The target is flavin reductase from Methylobacterium sp. BTF04.

Target sequence: MVTPAELRKACAAFGTGVTVVTTREADRDYGMTVNAFLSLSLDPPLIGICIGLRARMLTRIQATGRFAVSVLSDDMADLAWHFAGRGSGATVPAFDDVAGLPIVRGAQAHFVTRLHATIPVGDHLLFVGAVETASRTADNRPLMFHNAAFGALIAPDAKEGAAPLRAVG

Starting nanobody, numbered sequentially along the chain: QVQLQESGGGLVQPGGSLRLSCAASGTFASILFIGWYRQAPGKERELVASITVYEVTDYAESVEGRFTISRDNVKNTLYLQMNSLKPEDTAMYYCRDLVSGSWGQGTQVTVSS

A model of the two together, with the target as the first chain:
Amino acid sequence: MVTPAELRKACAAFGTGVTVVTTREADRDYGMTVNAFLSLSLDPPLIGICIGLRARMLTRIQATGRFAVSVLSDDMADLAWHFAGRGSGATVPAFDDVAGLPIVRGAQAHFVTRLHATIPVGDHLLFVGAVETASRTADNRPLMFHNAAFGALIAPDAKEGAAPLRAVG
Amino acid sequence: QVQLQESGGGLVQPGGSLRLSCAASGTFASILFIGWYRQAPGKERELVASITVYEVTDYAESVEGRFTISRDNVKNTLYLQMNSLKPEDTAMYYCRDLVSGSWGQGTQVTVSS
């Protein structure tokens, strides 16, 4: 029987992007950092987020029936810590309003969804969102999460021996 | 498949109290996340209180401090204790399994003199 510690250690090797999941209820905005994001289906257009049964965001999403996802860029680690509940207190989040939900200003991409399904998966719920609006809004590099630390994506160098891309007159 | 049945509604004066019950049947897995909604005449249903299997609770601002949600996992029963009732609390109250989406049939609460 694998222990929770063994499972977490193995899972930490799998690098992910980082998102902030948001919703809005009666003029209040709620946000939570999530790296358990899935693209699920193109037709119909569906995404998924996994949220633990101890998180208060579960109730906020159920109350609103909607959630948005902002894909964070590599300059947003402080924001990611803030919405993970581990911020320094100096972070002041800025949001744009997209289709009535808050989107992290400057995010690489966002999704605005209507809650489509709620699926129990052990000590988490998988919320499936039917995507109403999606956009790639910035060309920055993604914030990465690996071995419990935030990092950045580095593009590989061109391989030696590759044909040069030159225009010949 | 969870079946839900509410009870405990009625007529009460402002400032009074009521305790709603929601009896659940079916498999235990369907009770991981459950709550109370209400619907006043001419309005949309709104979630007023919720509770997870780990007893993490949350409340709508309009009822916080006055309503208490609880669950009895042995009896598979959800409760809503409503104190300091106001006329604006008048509504049909429903329990709902927030995982399956199943609704109860509702119980009427009326707060008037």
């Amino acid at each position: 029987m694998v222990t929770p510690a063994e499972l977490r250690k193995a899972c930490a090797a799998f690098g992910t992007g980082v998102t902030v999941v948001t919703t809005r209820e009666a003029d209040r905005d709620y946000g939570m950092t999530v790296n358990a994001f899935l693209s699920l289906s193109l037709d119909p257009p569906l995404i998924g987020i996994c949220i633990g049964l101890r998180a208060r965001m579960l109730t906020r999403i159920q109350a609103t029936g909607r959630f948005a996802v902002s894909v964070l860029s590599d300059d947003m680690a402080d924001l990611a810590w803030h919405f993970a509940g581990r911020g320094s207190g100096a972070t002041v989040p800025a949001f744009d309003d997209v289709a009535g939900l808050p989107i992290v200003r400057g995010a690489q991409a966002h999704f605005v969804t209507r809650l489509h399904a709620t699926i129990p998966v052990g000590d988490h719920l998988l919320f499936v969102g039917a995507v109403e609006t999606a956009s790639r809004t910035a060309d920055n590099r993604p914030l990465m999460f690996h071995n419990a630390a935030f990092g950045a994506l580095i593009a590989p160098d061109a391989k030696e021996g590759a044909a040069p891309l030159r225009a010949v007159g | 498949q969870v079946q839900l049945q509410e009870s405990g509604g009625g007529l009460v004066q402002p400032g009074g109290s009521l305790r709603l019950s929601c009896a659940a049947s079916g498999t235990f897995a369907s009770i991981l996340f459950i709550g109370w909604y209400r619907q006043a005449p001419g309005k949309e249903r709104e979630l007023v209180a919720s509770i997870t299997v780990y007893e993490v609770t949350d409340y709508a601002e309009s009822v916080e401090g006055r309503f208490t949600i609880s669950r009895d996992n042995v009896k598979n029963t959800l409760y809503l204790q409503m104190n300091s009732l106001k006329p604006e609390d008048t509504a049909m109250y429903y329990c709902r399994d927030l995982v399956s989406g199943s609704w109860g049939q509702g119980t009427q609460v009326t707060v008037s003199s």

All structures here are computed rather than measured, so every effect on binding is a prediction.

The first variant makes two changes in the binder's CDR2, S50→T and Y59→Q. S50 hydrogen-bonds to target T59, and Y59 only grazes target R60. The predicted outcome is a gain in binding. T50 keeps the hydrogen bond and also rests against target T59, while Q59 stays at the edge of R60. Binder F33 loses contact with target T59, and binder V99 with target T118 and L125. Threonine's added methyl may improve the fit without sacrificing the hydroxyl, though neither change is tested alone. Both carry forward as the baseline.

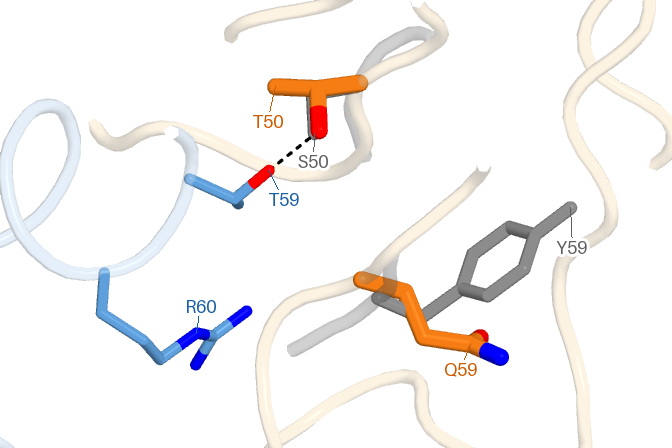
S50→T and Y59→Q beside target T59 and R60, with old side chains in gray, new ones in orange and target residues in blue. Throughout, dashed lines are the polar contacts of just the one model drawn; some don't hold up in repeat predictions, and the text doesn't count them.

In CDR3, R96→Q and L98→T replace an arginine that brushes target Q62 and a leucine that lies against it. This variant is predicted to bind far more weakly than the baseline. It has no reliable modeled position on the target, so its contacts cannot be read. The shorter threonine may cover Q62 less well, or losing the arginine may alter the loop.

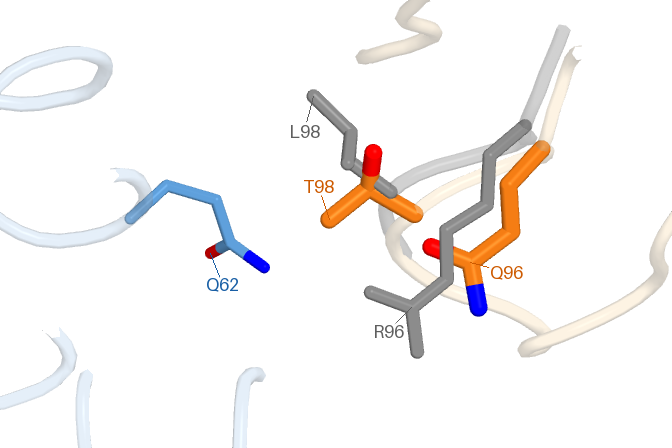
R96→Q and L98→T near target Q62.

V56→E and T57→Q change neighboring CDR2 residues. V56 sits against target R54, and the backbone of T57 hydrogen-bonds to target R56. Predicted binding is better than the baseline's. E56 retains the packing and adds a salt bridge to R54, while Q57 makes no consistent contact. In the binder's framework, E61 gains a salt bridge to target R60, plus packing and a backbone hydrogen bond with target E25. Pairing acids with this arginine-rich surface plausibly explains the gain, and both changes join the baseline.

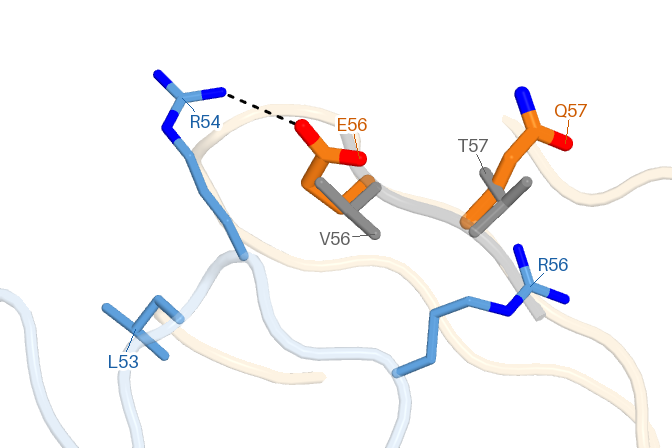
V56→E and T57→Q with target L53, R54 and R56.

F33→Y in CDR1 is paired with T50→D in CDR2. F33 nestles against target L58, Q62 and L125, and T50 packs and hydrogen-bonds with target T59. We'd expect much weaker binding than the baseline's. No dependable complex emerges. A hydroxyl among leucines and a carboxylate pressed against T59 could each be costly, since polar groups give up water when buried.

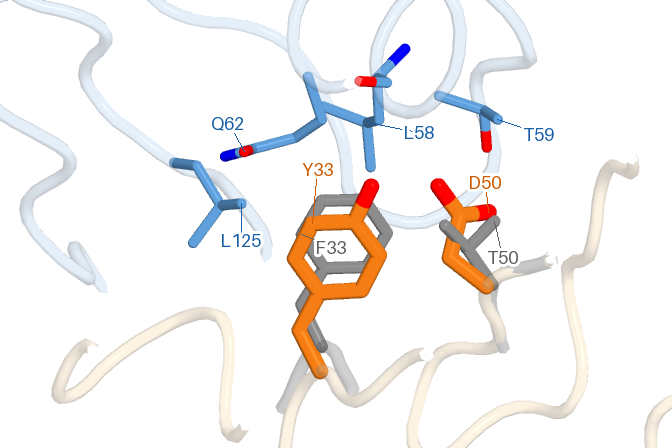
F33→Y and T50→D laid onto the baseline's pose, with target L58, T59, Q62 and L125.

Another variant combines F33→I with D58→Y in CDR2. F33 contacts target L58, Q62 and L125, while binder D58 forms salt bridges with target R56 and R60 and leans on T59. Once these changes are introduced, the modeled interaction weakens sharply. I33 hardly reaches target L58, T59 and Q62. Y58 hydrogen-bonds to target E25 and lies against E25, R60 and A63, but the aspartate's salt bridges are gone. Binder T50 loses its hold on target T59, binder L47 leaves target Q62, and binder E61 comes close to the like-charged target D27. Isoleucine may underfill the phenyl ring's space while the bulky tyrosine displaces its neighbors.

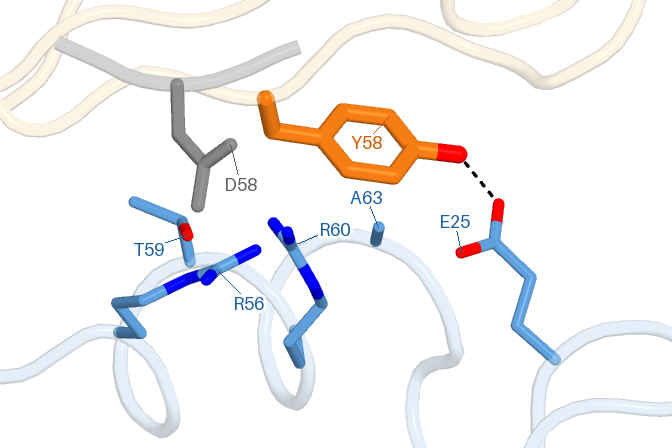
D58→Y among target E25, R56, T59, R60 and A63.

T52→S and Y54→N both fall in CDR2. T52 touches target L53 and hydrogen-bonds to its backbone, and Y54 lies across target L53, R54 and D123. The computed outcome is a large loss of binding. The binder's placement becomes uncertain. Serine could still offer a hydroxyl, so lost packing from the methyl, the aromatic ring or both is a reasonable guess.

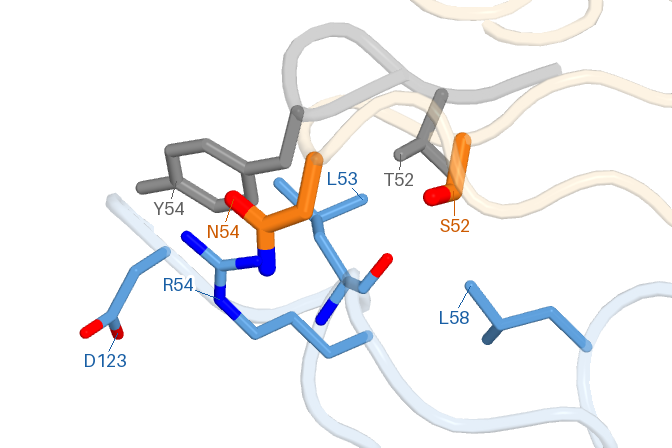
T52→S and Y54→N superimposed on the baseline's pose, with target L53, R54, L58 and D123.

F33→Y is next combined with E56→W. F33 occupies the patch formed by target L58, Q62 and L125, and E56 packs and pairs its charge with target R54. This binder is predicted to bind much more weakly than the baseline. It settles into no clear binding arrangement. Tryptophan cannot form the salt bridge, and tyrosine brings a polar tip to a largely nonpolar patch, so either could be responsible.

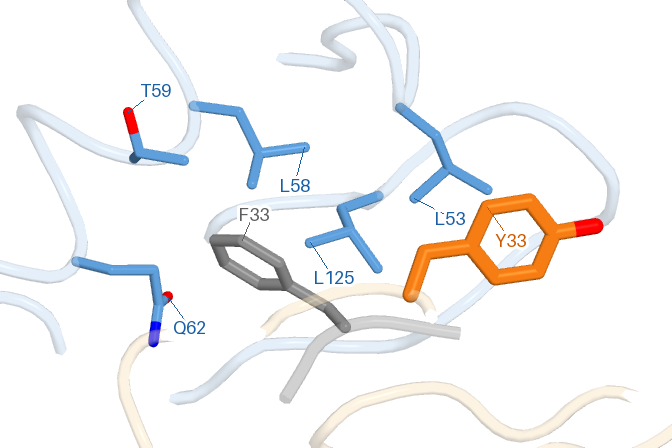
F33→Y with target L53, L58, T59, Q62 and L125.

Y54→W and E56→K alter two binder residues that meet target R54. The tyrosine also touches target L53 and D123, and the glutamate supplies a salt bridge. Modeled binding is far worse than the baseline's, and there is no trustworthy structure to inspect. Lysine would put positive charge near target R54 and R56, and the larger indole may not fit where tyrosine does.

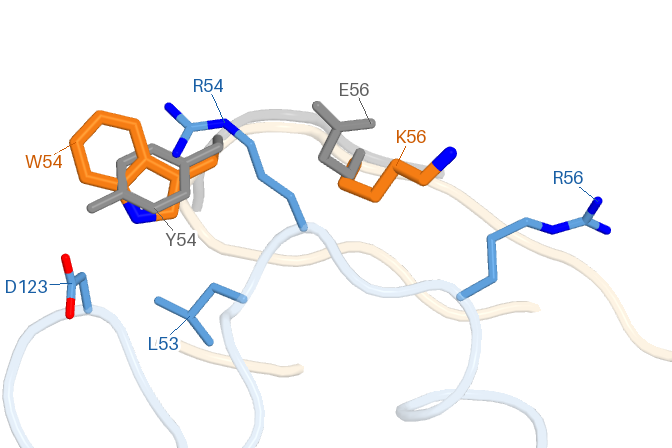
Y54→W and E56→K near target L53, R54, R56 and D123.

L98→F is a single change to the CDR3 leucine that rests on target Q62. For this variant, we'd expect weaker binding than the baseline's. F98 still meets Q62, but binder Q59 loses its backbone hydrogen bond to target R60, and binder E61 loses its packing and backbone hydrogen bond with target E25. The larger ring may shift the binder enough to loosen contacts elsewhere.

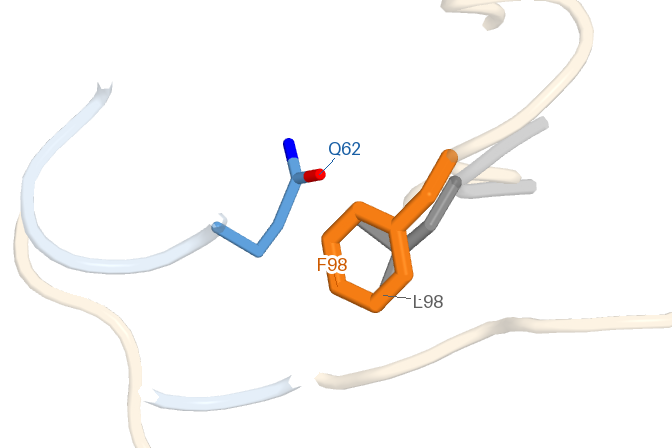
L98→F beside target Q62.

T52→F and Y54→Q replace the threonine bonded to the backbone of target L53 and the tyrosine covering target L53, R54 and D123. With these changes, the predicted interaction weakens greatly. The modeling cannot place the binder with confidence. Phenylalanine has no hydroxyl for that bond and needs more room, while glutamine lacks tyrosine's broad face, so moving the ring along the loop probably preserves neither role.

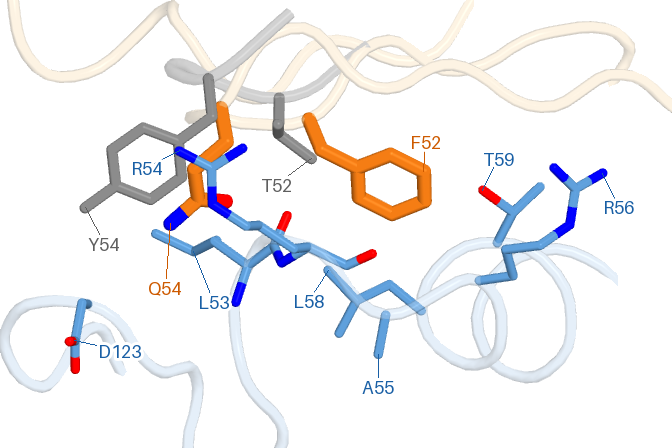
T52→F and Y54→Q laid onto the baseline's pose, with target residues including L53, R54 and D123.

T50→L and D58→E act on two binder residues touching target T59. T50 hydrogen-bonds to it, and D58 also bridges to target R56 and R60. The predicted outcome is a steep loss of binding, with no well-defined complex. Leucine removes the hydroxyl, and glutamate keeps the charge but extends its reach. Both add bulk, which may crowd the target helix.

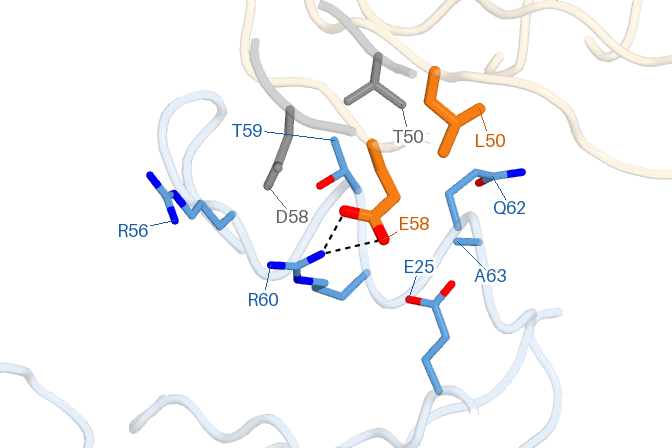
T50→L and D58→E with target residues including R56, T59, R60 and Q62.

T50→N comes with Q59→Y, which restores the starting tyrosine. In the baseline, T50 hydrogen-bonds to target T59, and the backbone of binder Q59 bonds to target R60. This variant is computed to bind far more weakly. Its contacts are unresolved. Asparagine is polar but may not reproduce threonine's geometry, and a cost from the returning tyrosine cannot be excluded.

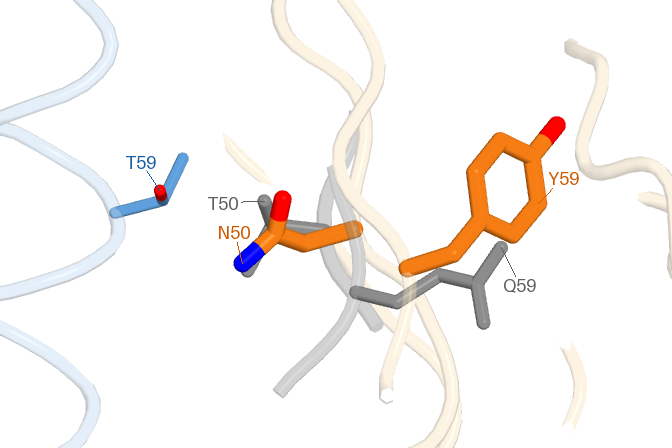
T50→N and Q59→Y near target T59.

D58→G removes the binder side chain that forms salt bridges with target R56 and R60 and presses on target T59. Predicted binding is far better than the baseline's. G58 itself scarcely contacts T59. Binder T50 now also reaches target Q62, and binder E56 lies along target A55 and R56 as well as R54, though its salt bridge to R54 is lost. The gain belongs to this one change. Glycine may let CDR2 settle closer to the helix, or spare the cost of burying a charge, by enough to outweigh the lost salt bridges. This variant becomes the baseline.

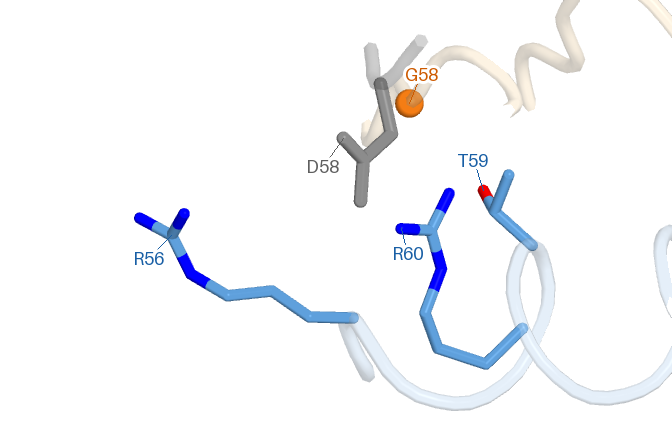
D58→G with target R56, T59 and R60.

Y54→K and E56→W replace the ring against target L53, R54 and D123 and the glutamate along target R54, A55 and R56. We'd expect binding to be much weaker than the new baseline's. No convincing bound arrangement is found. Although lysine could in principle pair with D123, it would also sit near R54, and tryptophan removes an acid from that same positive surface.

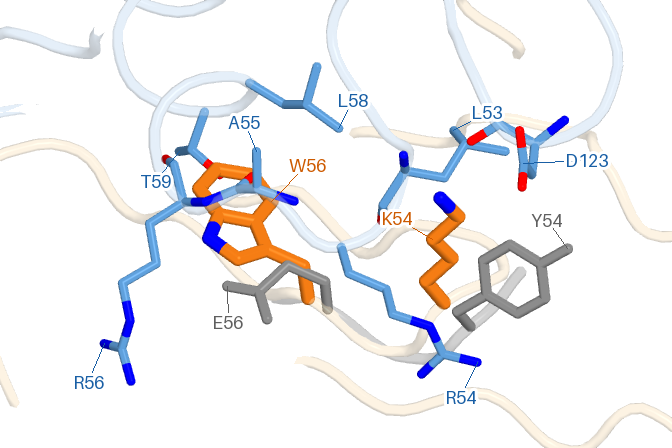
Y54→K and E56→W overlaid on the baseline's pose, with target residues including L53, R54, A55, R56 and D123.

T50→D is now paired with Q59→I. T50 hydrogen-bonds to target T59 and fits against T59 and Q62, while binder Q59 holds target R60 through its backbone. Once the pair is introduced, the computed interaction weakens severely, and the binder's position is undetermined. Isoleucine could still make a backbone bond, so a buried charge at binder position 50 is the likelier problem, although the branched isoleucine could also disturb the fit.

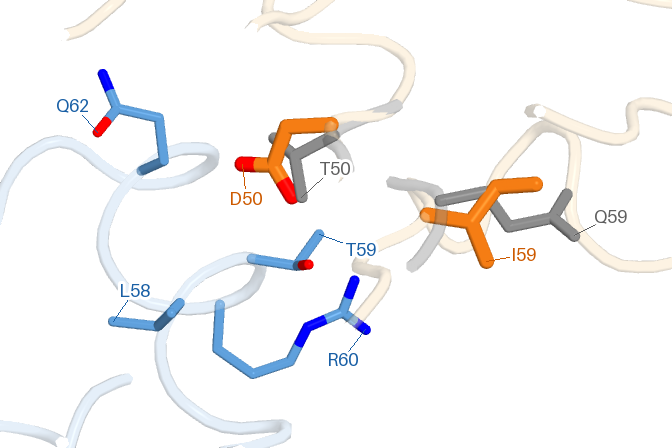
T50→D and Q59→I laid onto the baseline's pose, with target L58, T59, R60 and Q62.

L32→I in CDR1 accompanies T50→V. L32 rests on target P120, and T50 contacts target T59 and Q62. The modeled outcome is a large loss of binding, without a reliable structure to explain it. Valine resembles threonine in shape but cannot make its hydrogen bond to T59, which suggests that the hydroxyl matters. Different branching at binder position 32 may contribute too.

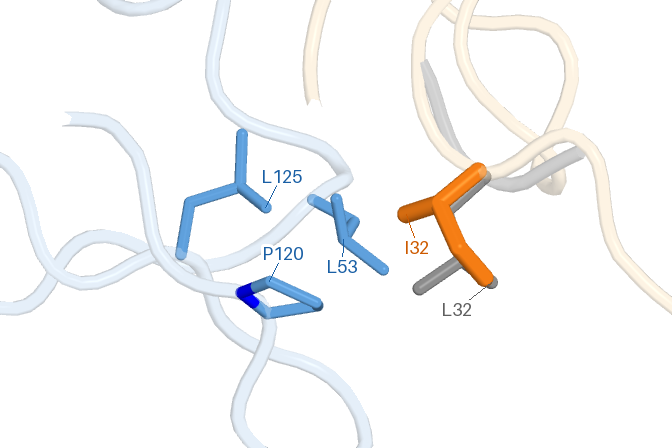
L32→I with target L53, P120 and L125.

Y54→W and G58→R change the tyrosine against target L53, R54 and D123 and the glycine that skims target T59. This binder is predicted to bind far more weakly than the baseline. Its new contacts cannot be assigned. Arginine would refill the space glycine opened and bring positive charge toward target R56 and R60, while tryptophan may fit poorly in its own right.

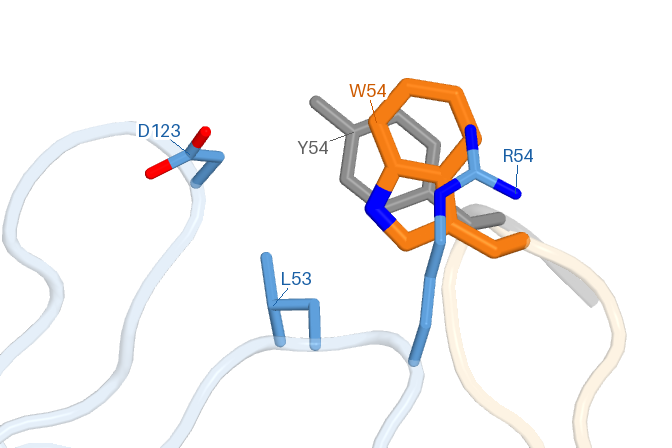
Y54→W superimposed on the baseline's pose, with target L53, R54 and D123.

The best design overall carries S50→T, V56→E, T57→Q, D58→G and Y59→Q. It is predicted to bind far better than the starting nanobody, and its interface is modeled with confidence.

Final sequence: QVQLQESGGGLVQPGGSLRLSCAASGTFASILFIGWYRQAPGKERELVATITVYEEQGQAESVEGRFTISRDNVKNTLYLQMNSLKPEDTAMYYCRDLVSGSWGQGTQVTVSS

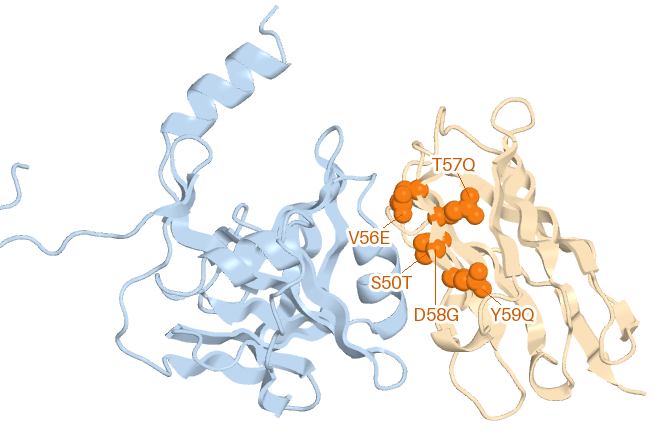
The whole final complex, with the target in pale blue, the binder in pale orange and side chains that differ from the start as orange spheres.

The predictions favor a binder that fits closely against the target helix bearing T59, R60 and Q62, largely through CDR2. They prefer threonine at binder position 50, which offers both a hydrogen bond and compact packing, and glycine at 58, the only change shown to help on its own. Beside the helix, the favored design keeps T52 bonded to the backbone of target L53, Y54 across target L53, R54 and D123, and glutamate at 56 along target R54 to R56.

Nonpolar side chains supply much of the remaining contact: binder F33 against target L58, Q62 and L125, binder L32 and V99 against target P120, and binder L98 against target Q62. The framework also takes part, with Y37 hydrogen-bonding to target Q62 and L47 resting on target Q62 and A63. Binder E61 forms salt bridges with target R28 and R60 and a hydrogen bond with target Y30, despite lying near the like-charged E25. The backbone of binder Q59 also holds R60.

The predictions argue against phenylalanine at binder position 98. Less certainly, because these changes come in pairs, they disfavor bulk at 58, lysine or tryptophan at 56, losing the hydroxyl at 50, and the replacements tried for L32, F33, T52, Y54 and R96. Acidic side chains appear to suit this target's arginines where there is room for them, but next to target T59 the predictions favor leaving space over keeping salt bridges.